# Side-chain swaps in a minibinder against a MerR-type helix-turn-helix protein

The binder covered a largely polar surface on an HTH MerR-type domain-containing protein from Bacillales, where helices and adjoining loops presented several arginines and two tyrosines. The 65-residue minibinder met this surface with its second helix, its third helix and the loop between them. All structures and binding outcomes described here came from prediction, and none was measured.

Target sequence: MLTIKKASEKVEVPVSTIRYYDNEGLLPFIKRDENGYRMFKEEDLFWLELIGCMRATGMSIETLRHVAQLHMKGDNTLEERTRIFRDHQKKLQKQKQDIDMALEKLTKKMKMLDGEISVENPSQI

Starting binder sequence: MTEQEIFERAFGLFLQTGDFSAALDLALEGLNKLFADAPDDFPEFEGKEIRFFDRLWREVARARQ

Co-folded model of the target and the binder:
């Protein structure tokens, strides 16, 4: 069992952020010790990391709360939880394709501009 | 930075952008610095964070009307 501070260091999620997640119902499975301090298991750390990644890529706190609530209801919600993550995965795959395409175009543009930068007007599109 | 300054910066970003997620992240950045050495789970301390976000949420909801 880890303290919130140890959990924060291991997953690189700041302490007030972890408290915010718990207060929003994203961590319904964590327990508190006899003094009221949060106790984290190793498997809880995986979920903390996942929350951060999902938020960074556009999943809302509300969606993540819903997943946490479904998890607490047991294995009969596994299909719905999987669908939520699969839909987000599809969104991310499309975003990655769009980024890869843009980077390819920029690479070609930068090579052209690098060959002309010393003598040409930078207003060229 | 004070708690009020953290709130004003985060709420100001929301007013400029309409992006609550960005405002939330900015607020969390400030609170994590302000409370870096605070005890984890004392009710009085945790209550300050809860009241901060309750206030932020209420002001965001009012601004959306």
């Amino acid at each position: 069992m880890l303290t919130i501070k140890k959990a924060s260091e291991k997953v690189e999620v700041p302490v007030s952020t972890i408290r915010y997640y718990d207060n929003e119902g994203l961590l319904p499975f964590i327990k508190r010790d006899e003094n009221g301090y949060r106790m984290f298991k190793e498997e809880d750390l995986f979920w903390l990391e996942l929350i951060g990644c999902m938020r960074a890529t556009g999943m809302s706190i509300e969606t993540l709360r819903h997943v946490a609530q479904l998890h607490m209801k047991g294995d009969n919600t596994l299909e719905e939880r999987t669908r939520i993550f699969r839909d987000h995965q599809k969104k991310l795959q499309k975003q990655k394709q769009d980024i890869d395409m843009a980077l390819e175009k920029l690479t070609k543009k930068m090579k052209m501009l690098d060959g002309e930068i010393s003598v040409e007007n930078p207003s060229q599109i | 930075m004070t708690e009020q300054e953290i709130f004003e910066r985060a709420f100001g970003l929301f007013l400029q952008t309409g992006d609550f997620s960005a405002a939330l992240d900015l607020a969390l950045e400030g609170l994590n610095k302000l409370f870096a050495d605070a005890p984890d789970d004392f009710p009085e301390f945790e209550g300050k964070e809860i009241r901060f976000f309750d206030r932020l949420w209420r002001e965001v909801a009012r601004a959306r009307q």

Each mutant was made from, and compared with, the working design, meaning the best sequence up to that point.

## Helix 2 and the neighbouring acidic residues

Introducing N32G+E46L into the binder sharply lowered its predicted affinity. Binder Asn32 had hydrogen-bonded to target Thr17 and the Ser16 backbone, while binder Glu46 had formed salt bridges with target Arg32 and Arg38. Neither new side chain could supply such bonds, but the mutant had no reliable placement on the target, and the two effects could not be separated.

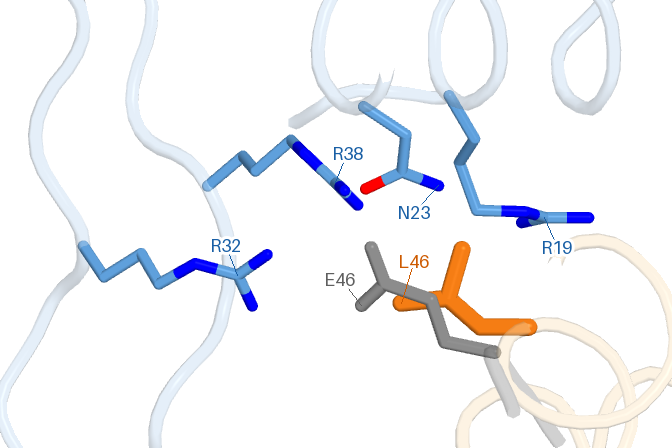
E46L overlaid on the earlier pose, with the old side chain in gray, the new one in orange, and target Arg19, Asn23, Arg32 and Arg38 in blue. Dashes in these pictures mark polar contacts in a single prediction; the text follows the consensus of the predictions, so the two can differ.

When it came to N32I alone, modelled binding got much worse. Isoleucine is close to asparagine in size but lacks the amide that had bonded to target Ser16 and Thr17. No dependable complex emerged, so the need for a polar group here remained an inference.

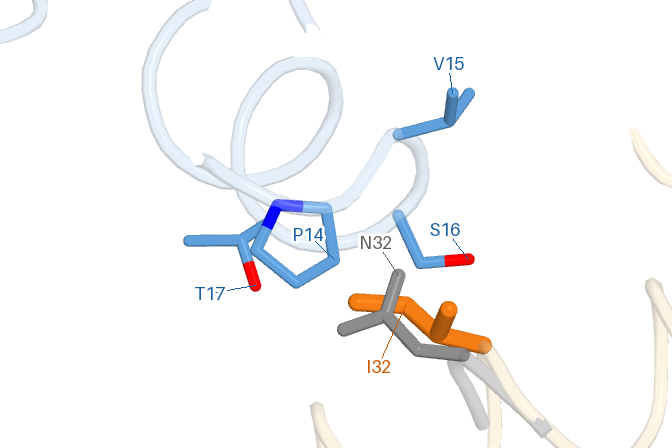
N32I overlaid on the earlier pose, beside target Pro14, Val15, Ser16 and Thr17.

If L31Y was made, binding was likely to be far poorer. Binder Leu31 had only grazed target Ser16, so its contacts did not explain the loss. The mutant could not be placed with confidence; the larger ring may have disturbed the binder's own packing.

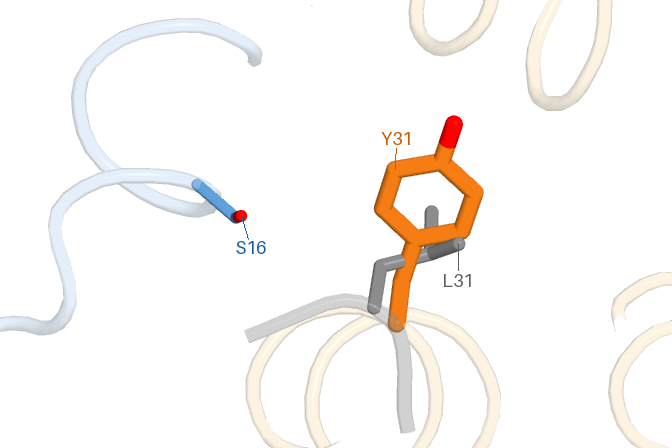
L31Y beside target Ser16.

For the D41F mutant, computed binding deteriorated. Asp41, in the binder's loop, had rested against target Tyr37 and held Arg38 through a salt bridge and a hydrogen bond to its backbone. Phenylalanine could form neither bond, a plausible reason why no trustworthy pose resulted.

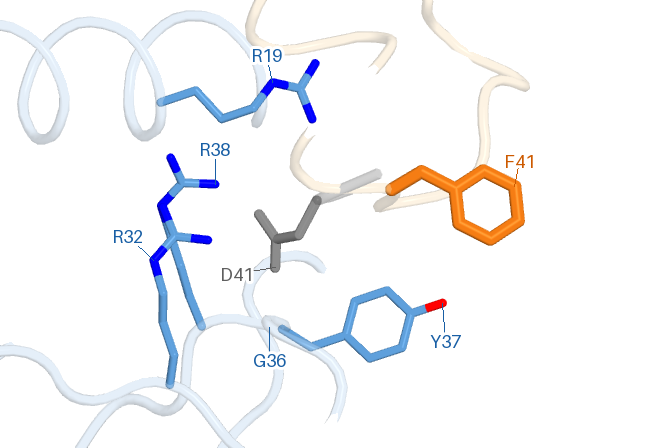
D41F among target Arg19, Arg32, Tyr37 and Arg38.

Under L31Y+F45Y, predicted affinity moved downward. Phe45, on binder helix 3, had lain against target Arg19, and the contacts of both new tyrosines were uncertain. The decline was smaller than with L31Y alone, for reasons the structures did not reveal.

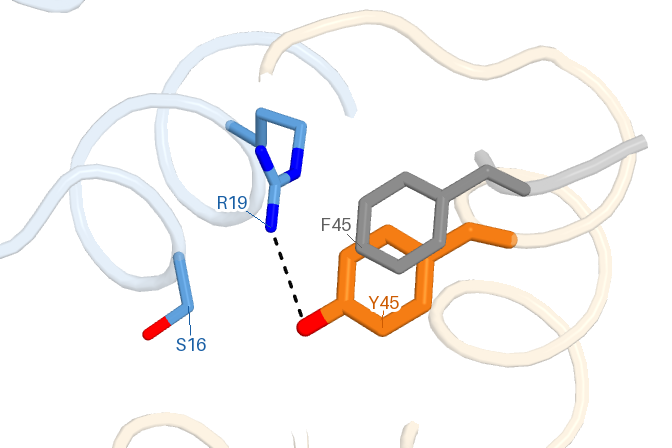
F45Y beside target Ser16 and Arg19.

## Helix 3 and the patch around target Tyr20

Set against the working design, the E46Y mutant was predicted to bind far more weakly. Binder Glu46 had hydrogen-bonded to target Asn23 as well as pairing with Arg32 and Arg38. Tyrosine gave no credible pose, suggesting that a neutral hydroxyl on a bulky ring could not replace the carboxylate.

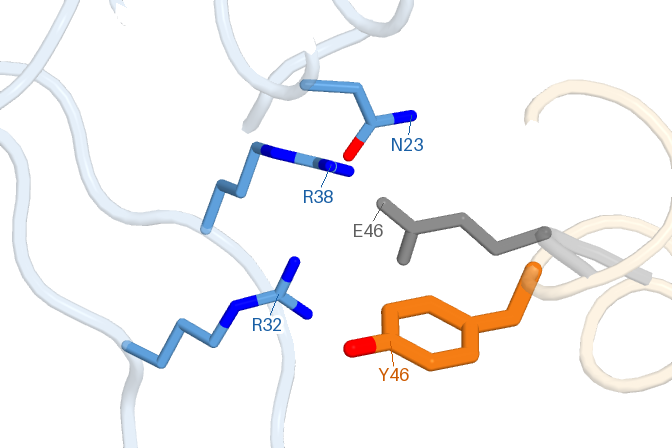
E46Y superimposed on the earlier pose, with target Asn23, Arg32 and Arg38.

Introducing L28F greatly lowered the expected affinity. Leu28, on binder helix 2, had nestled against target Thr17 and Tyr20. Phenylalanine kept the hydrophobic character yet left the binding mode undefined, which pointed to size or shape as the limitation.

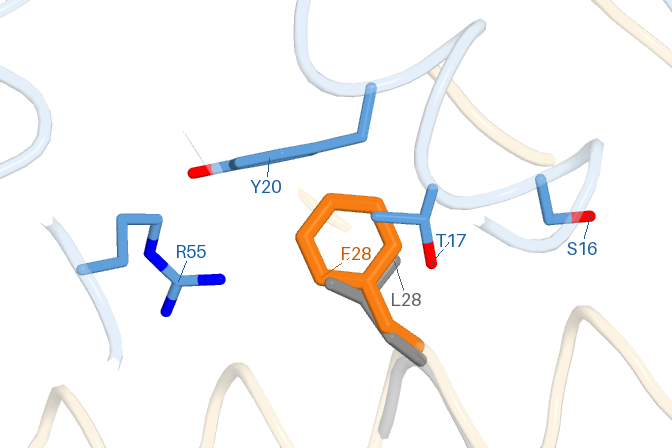
L28F superimposed on the earlier pose, with target Ser16, Thr17, Tyr20 and Arg55.

As for E49Y, predicted binding got much worse. Glu49, on binder helix 3, had made a hydrogen bond to target Ser16 and a salt bridge to Arg19. The tyrosine's contacts could not be established, but losing the charge opposite an arginine probably contributed.

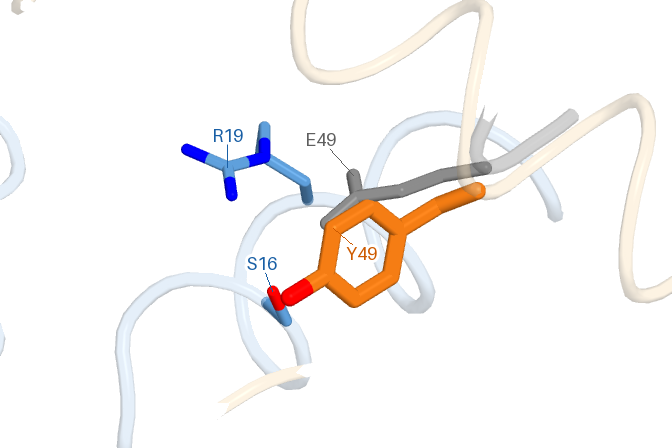
E49Y laid onto the earlier pose, near target Ser16 and Arg19.

With F53W in place, binding was expected to be poorer. Binder Phe53 had leaned on target Tyr20, whereas the tryptophan mutant found no secure position. Aromatic character alone was apparently insufficient, perhaps because the double ring needed more room.

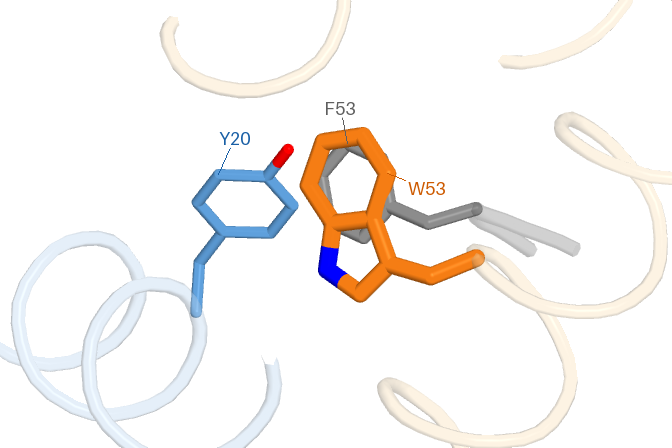
F53W beside target Tyr20.

## The loop and the length of helix 2

For the D40Q+D41Q mutant, modelled binding deteriorated severely. Binder Asp40 had touched target Ile4 and Tyr37, next to the salt bridge between binder Asp41 and target Arg38. The glutamines stayed polar but added length and removed two charges. The complex was too uncertain to interpret, and neither swap could be blamed individually.

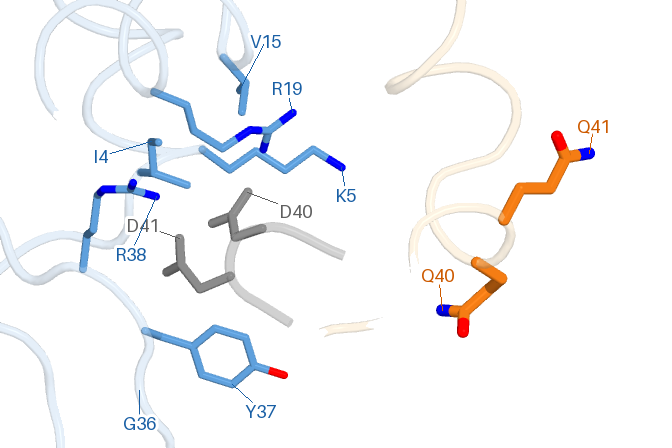
D40Q+D41Q laid onto the earlier pose, with target residues including Ile4, Lys5, Tyr37 and Arg38.

Under L24W, computed affinity fell steeply. Binder Leu24 had been another hydrophobic neighbour of target Tyr20. The tryptophan mutant lacked a reliable pose, and crowding was a reasonable explanation, as at binder positions 28 and 53.

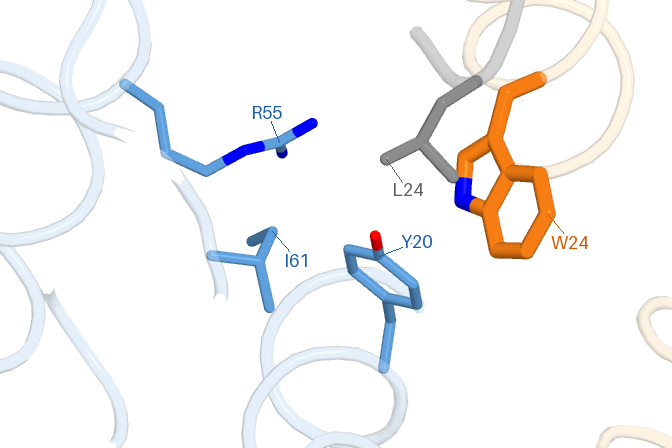
L24W among target Tyr20, Arg55 and Ile61.

The L31N mutant and the working design were predicted to bind about equally. Like leucine, asparagine only brushed target Ser16. Elsewhere, binder Asn32 lost its hydrogen bonds, binder Trp57 gained one to target Tyr20, and binder Asp54 approached the like-charged target Glu24. These shifts may have balanced out, and the swap was not kept.

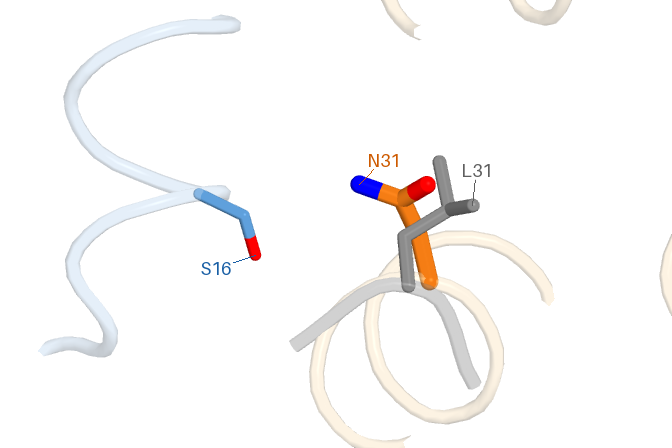
L31N beside target Ser16.

Introducing S21W lowered the binder's predicted affinity. Ser21, on binder helix 2, had made only marginal contact with target Arg55, so there was little to lose. No convincing complex formed in the model, possibly because the large indole did not fit.

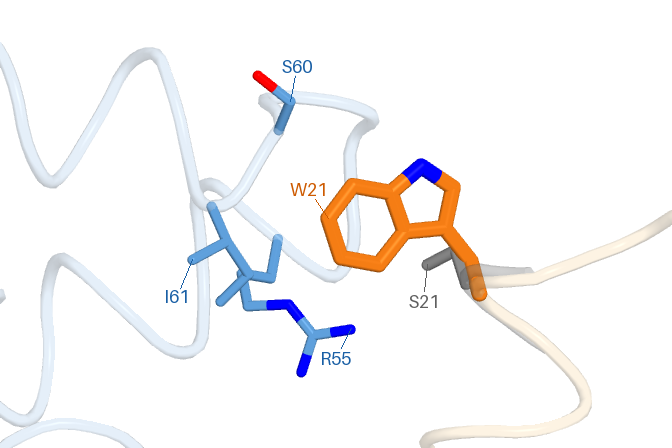
S21W near target Arg55, Ser60 and Ile61.

When it came to L28I+F42I, modelled binding got far worse. Binder Leu28 had sat against target Thr17 and Tyr20, while Phe42 in the binder's loop had scarcely reached target Tyr37. Altered branching in the helix or loss of the loop's ring could have been responsible, and the unresolved pose did not distinguish them.

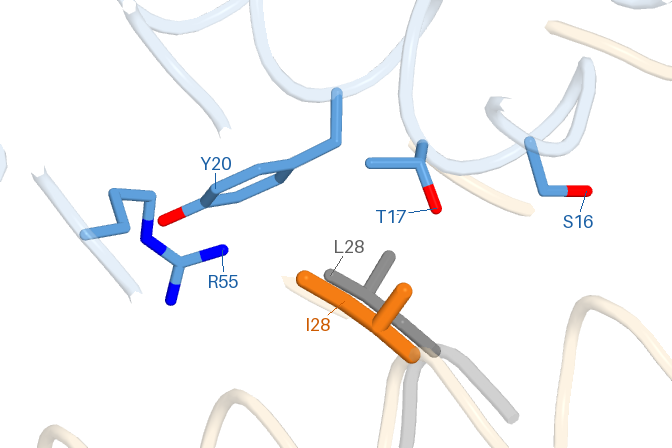
L28I with target Ser16, Thr17, Tyr20 and Arg55.

## Around target Arg55

If D25Q was made, binding was expected to be much poorer. Asp25, on binder helix 2, had formed a salt bridge with target Arg55. The longer, neutral glutamine gave no dependable pose, consistent with a need for negative charge. The starting sequence remained the working design.

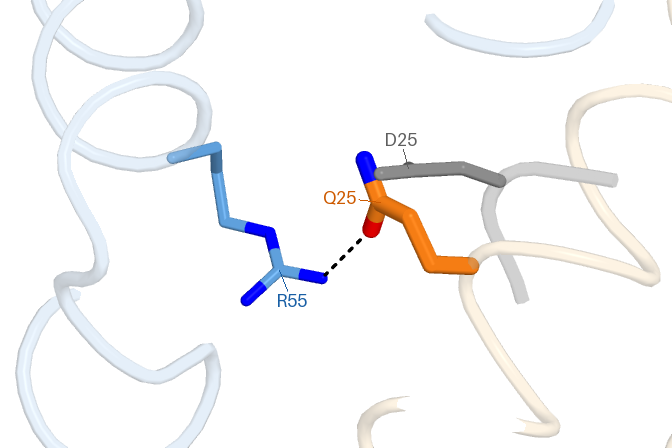
D25Q beside target Arg55.

For the S21D mutant, predicted binding improved greatly. Where serine had hardly reached target Arg55, aspartate formed a salt bridge with it, lay against Ser60 and hydrogen-bonded to the Ile61 backbone. A compact carboxylate could thus engage both a positive side chain and the main chain, which probably explained why it suited the site better than tryptophan. Elsewhere, binder Trp57 gained a hydrogen bond to target Tyr20, and binder Ile50 lost contact with target Asn23. This mutant became the working design.

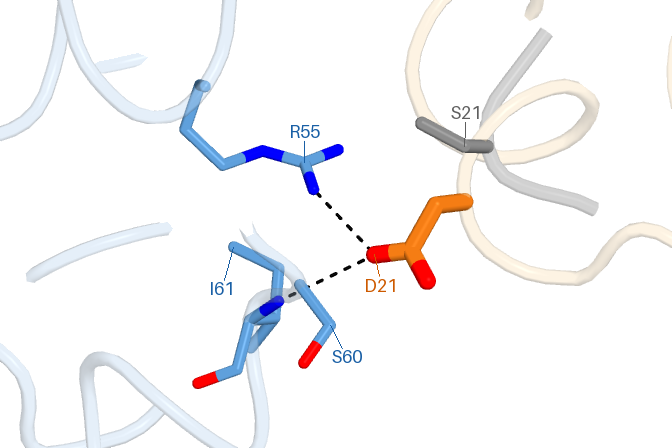
S21D near target Arg55, Ser60 and Ile61.

## The arginine cluster and the helix bearing target Tyr20

Under D40E+E46D, predicted affinity moved downward from that of the S21D design. The longer binder Glu40 traded contact with target Ile4 for Thr3 and hydrogen-bonded to the Lys5 backbone. The shorter binder Asp46 kept the salt bridges to target Arg32 and Arg38 but no longer reached Asn23 or Arg19. Binder Ile50 regained its contact, while Trp57 lost its hydrogen bond. Because charge was conserved, side-chain length seemed to matter, although neither swap was tested alone. Both were dropped.

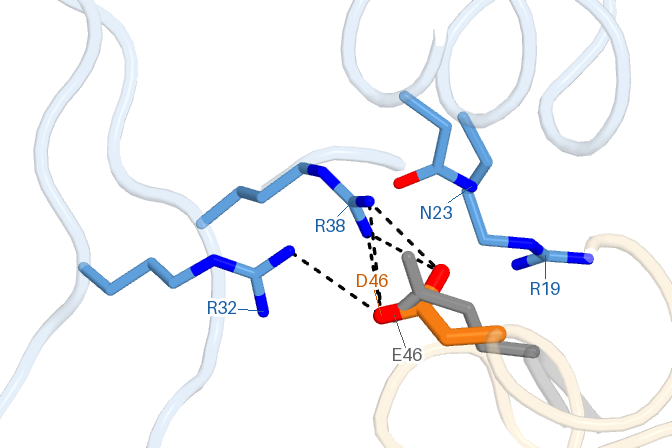
E46D among target Arg19, Asn23, Arg32 and Arg38.

Compared with the working design, the L24V+W57K mutant was predicted to bind more tightly. Binder Val24 stayed against target Tyr20 but gave up leucine's contact with Ile61. On binder helix 3, Lys57 exchanged the tryptophan's hydrogen bond to target Tyr20 for a salt bridge with target Glu24. Binder Asp21 gained a hydrogen bond from its backbone to target Arg55 and shifted its packing from Ser60 to Ile61, while binder Leu28 reached target Ser16. The new charge pair, a closer fit of helix 2, or both may have helped. The two swaps were carried forward together.

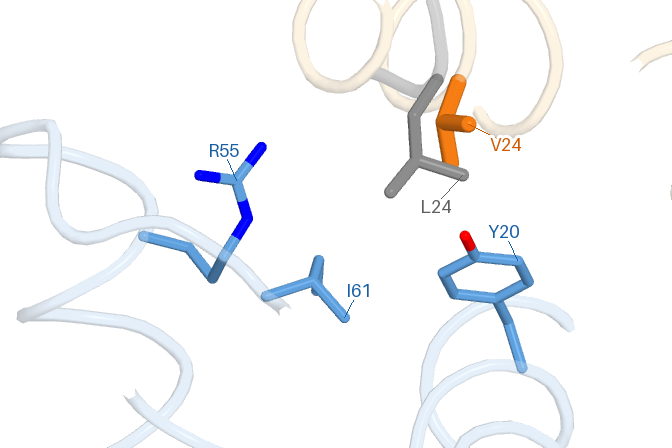
L24V among target Tyr20, Arg55 and Ile61.

## The whole interface

The best design overall was S21D+L24V+W57K. It was predicted to bind far better than the starting sequence, and its interface was modelled with confidence.

Final binder sequence: MTEQEIFERAFGLFLQTGDFDAAVDLALEGLNKLFADAPDDFPEFEGKEIRFFDRLKREVARARQ

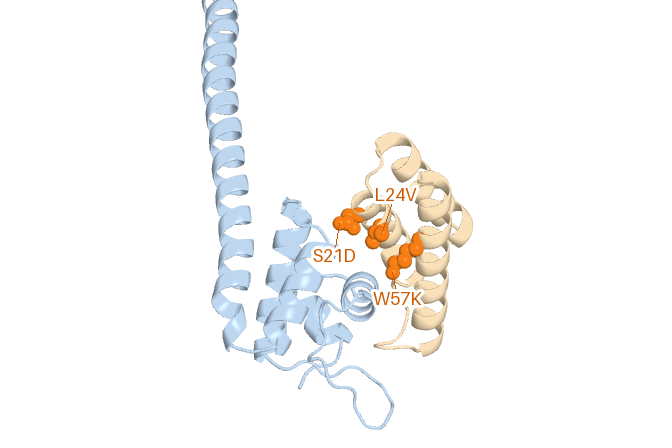
The final complex, with the target in pale blue, the binder in pale orange, and the S21D, L24V and W57K side chains as orange spheres.

The predictions favored a binder that met the target's arginines with acidic side chains: Asp21 and Asp25 at target Arg55, Asp41 at target Arg19 and Arg38, Glu46 at target Arg32 and Arg38, and Glu49 at target Arg19. Around target Tyr20, they favored hydrophobic binder residues of limited size, namely valine or leucine at position 24, Leu28 and Phe53. Binder Asn32 supplied an amide for target Ser16 and Thr17. Binder Lys57 complemented target Glu24, although its benefit was seen only together with Val24.

The changes to avoid, on this computed evidence, were neutralizing the interface acids, replacing the binder's Asn32 with a nonpolar residue, enlarging the side chains around target Tyr20, and placing bulky aromatics at binder positions 21 or 31. Even the conservative pair D40E+E46D was disfavored, suggesting that each acid needed a suitable reach as well as its charge.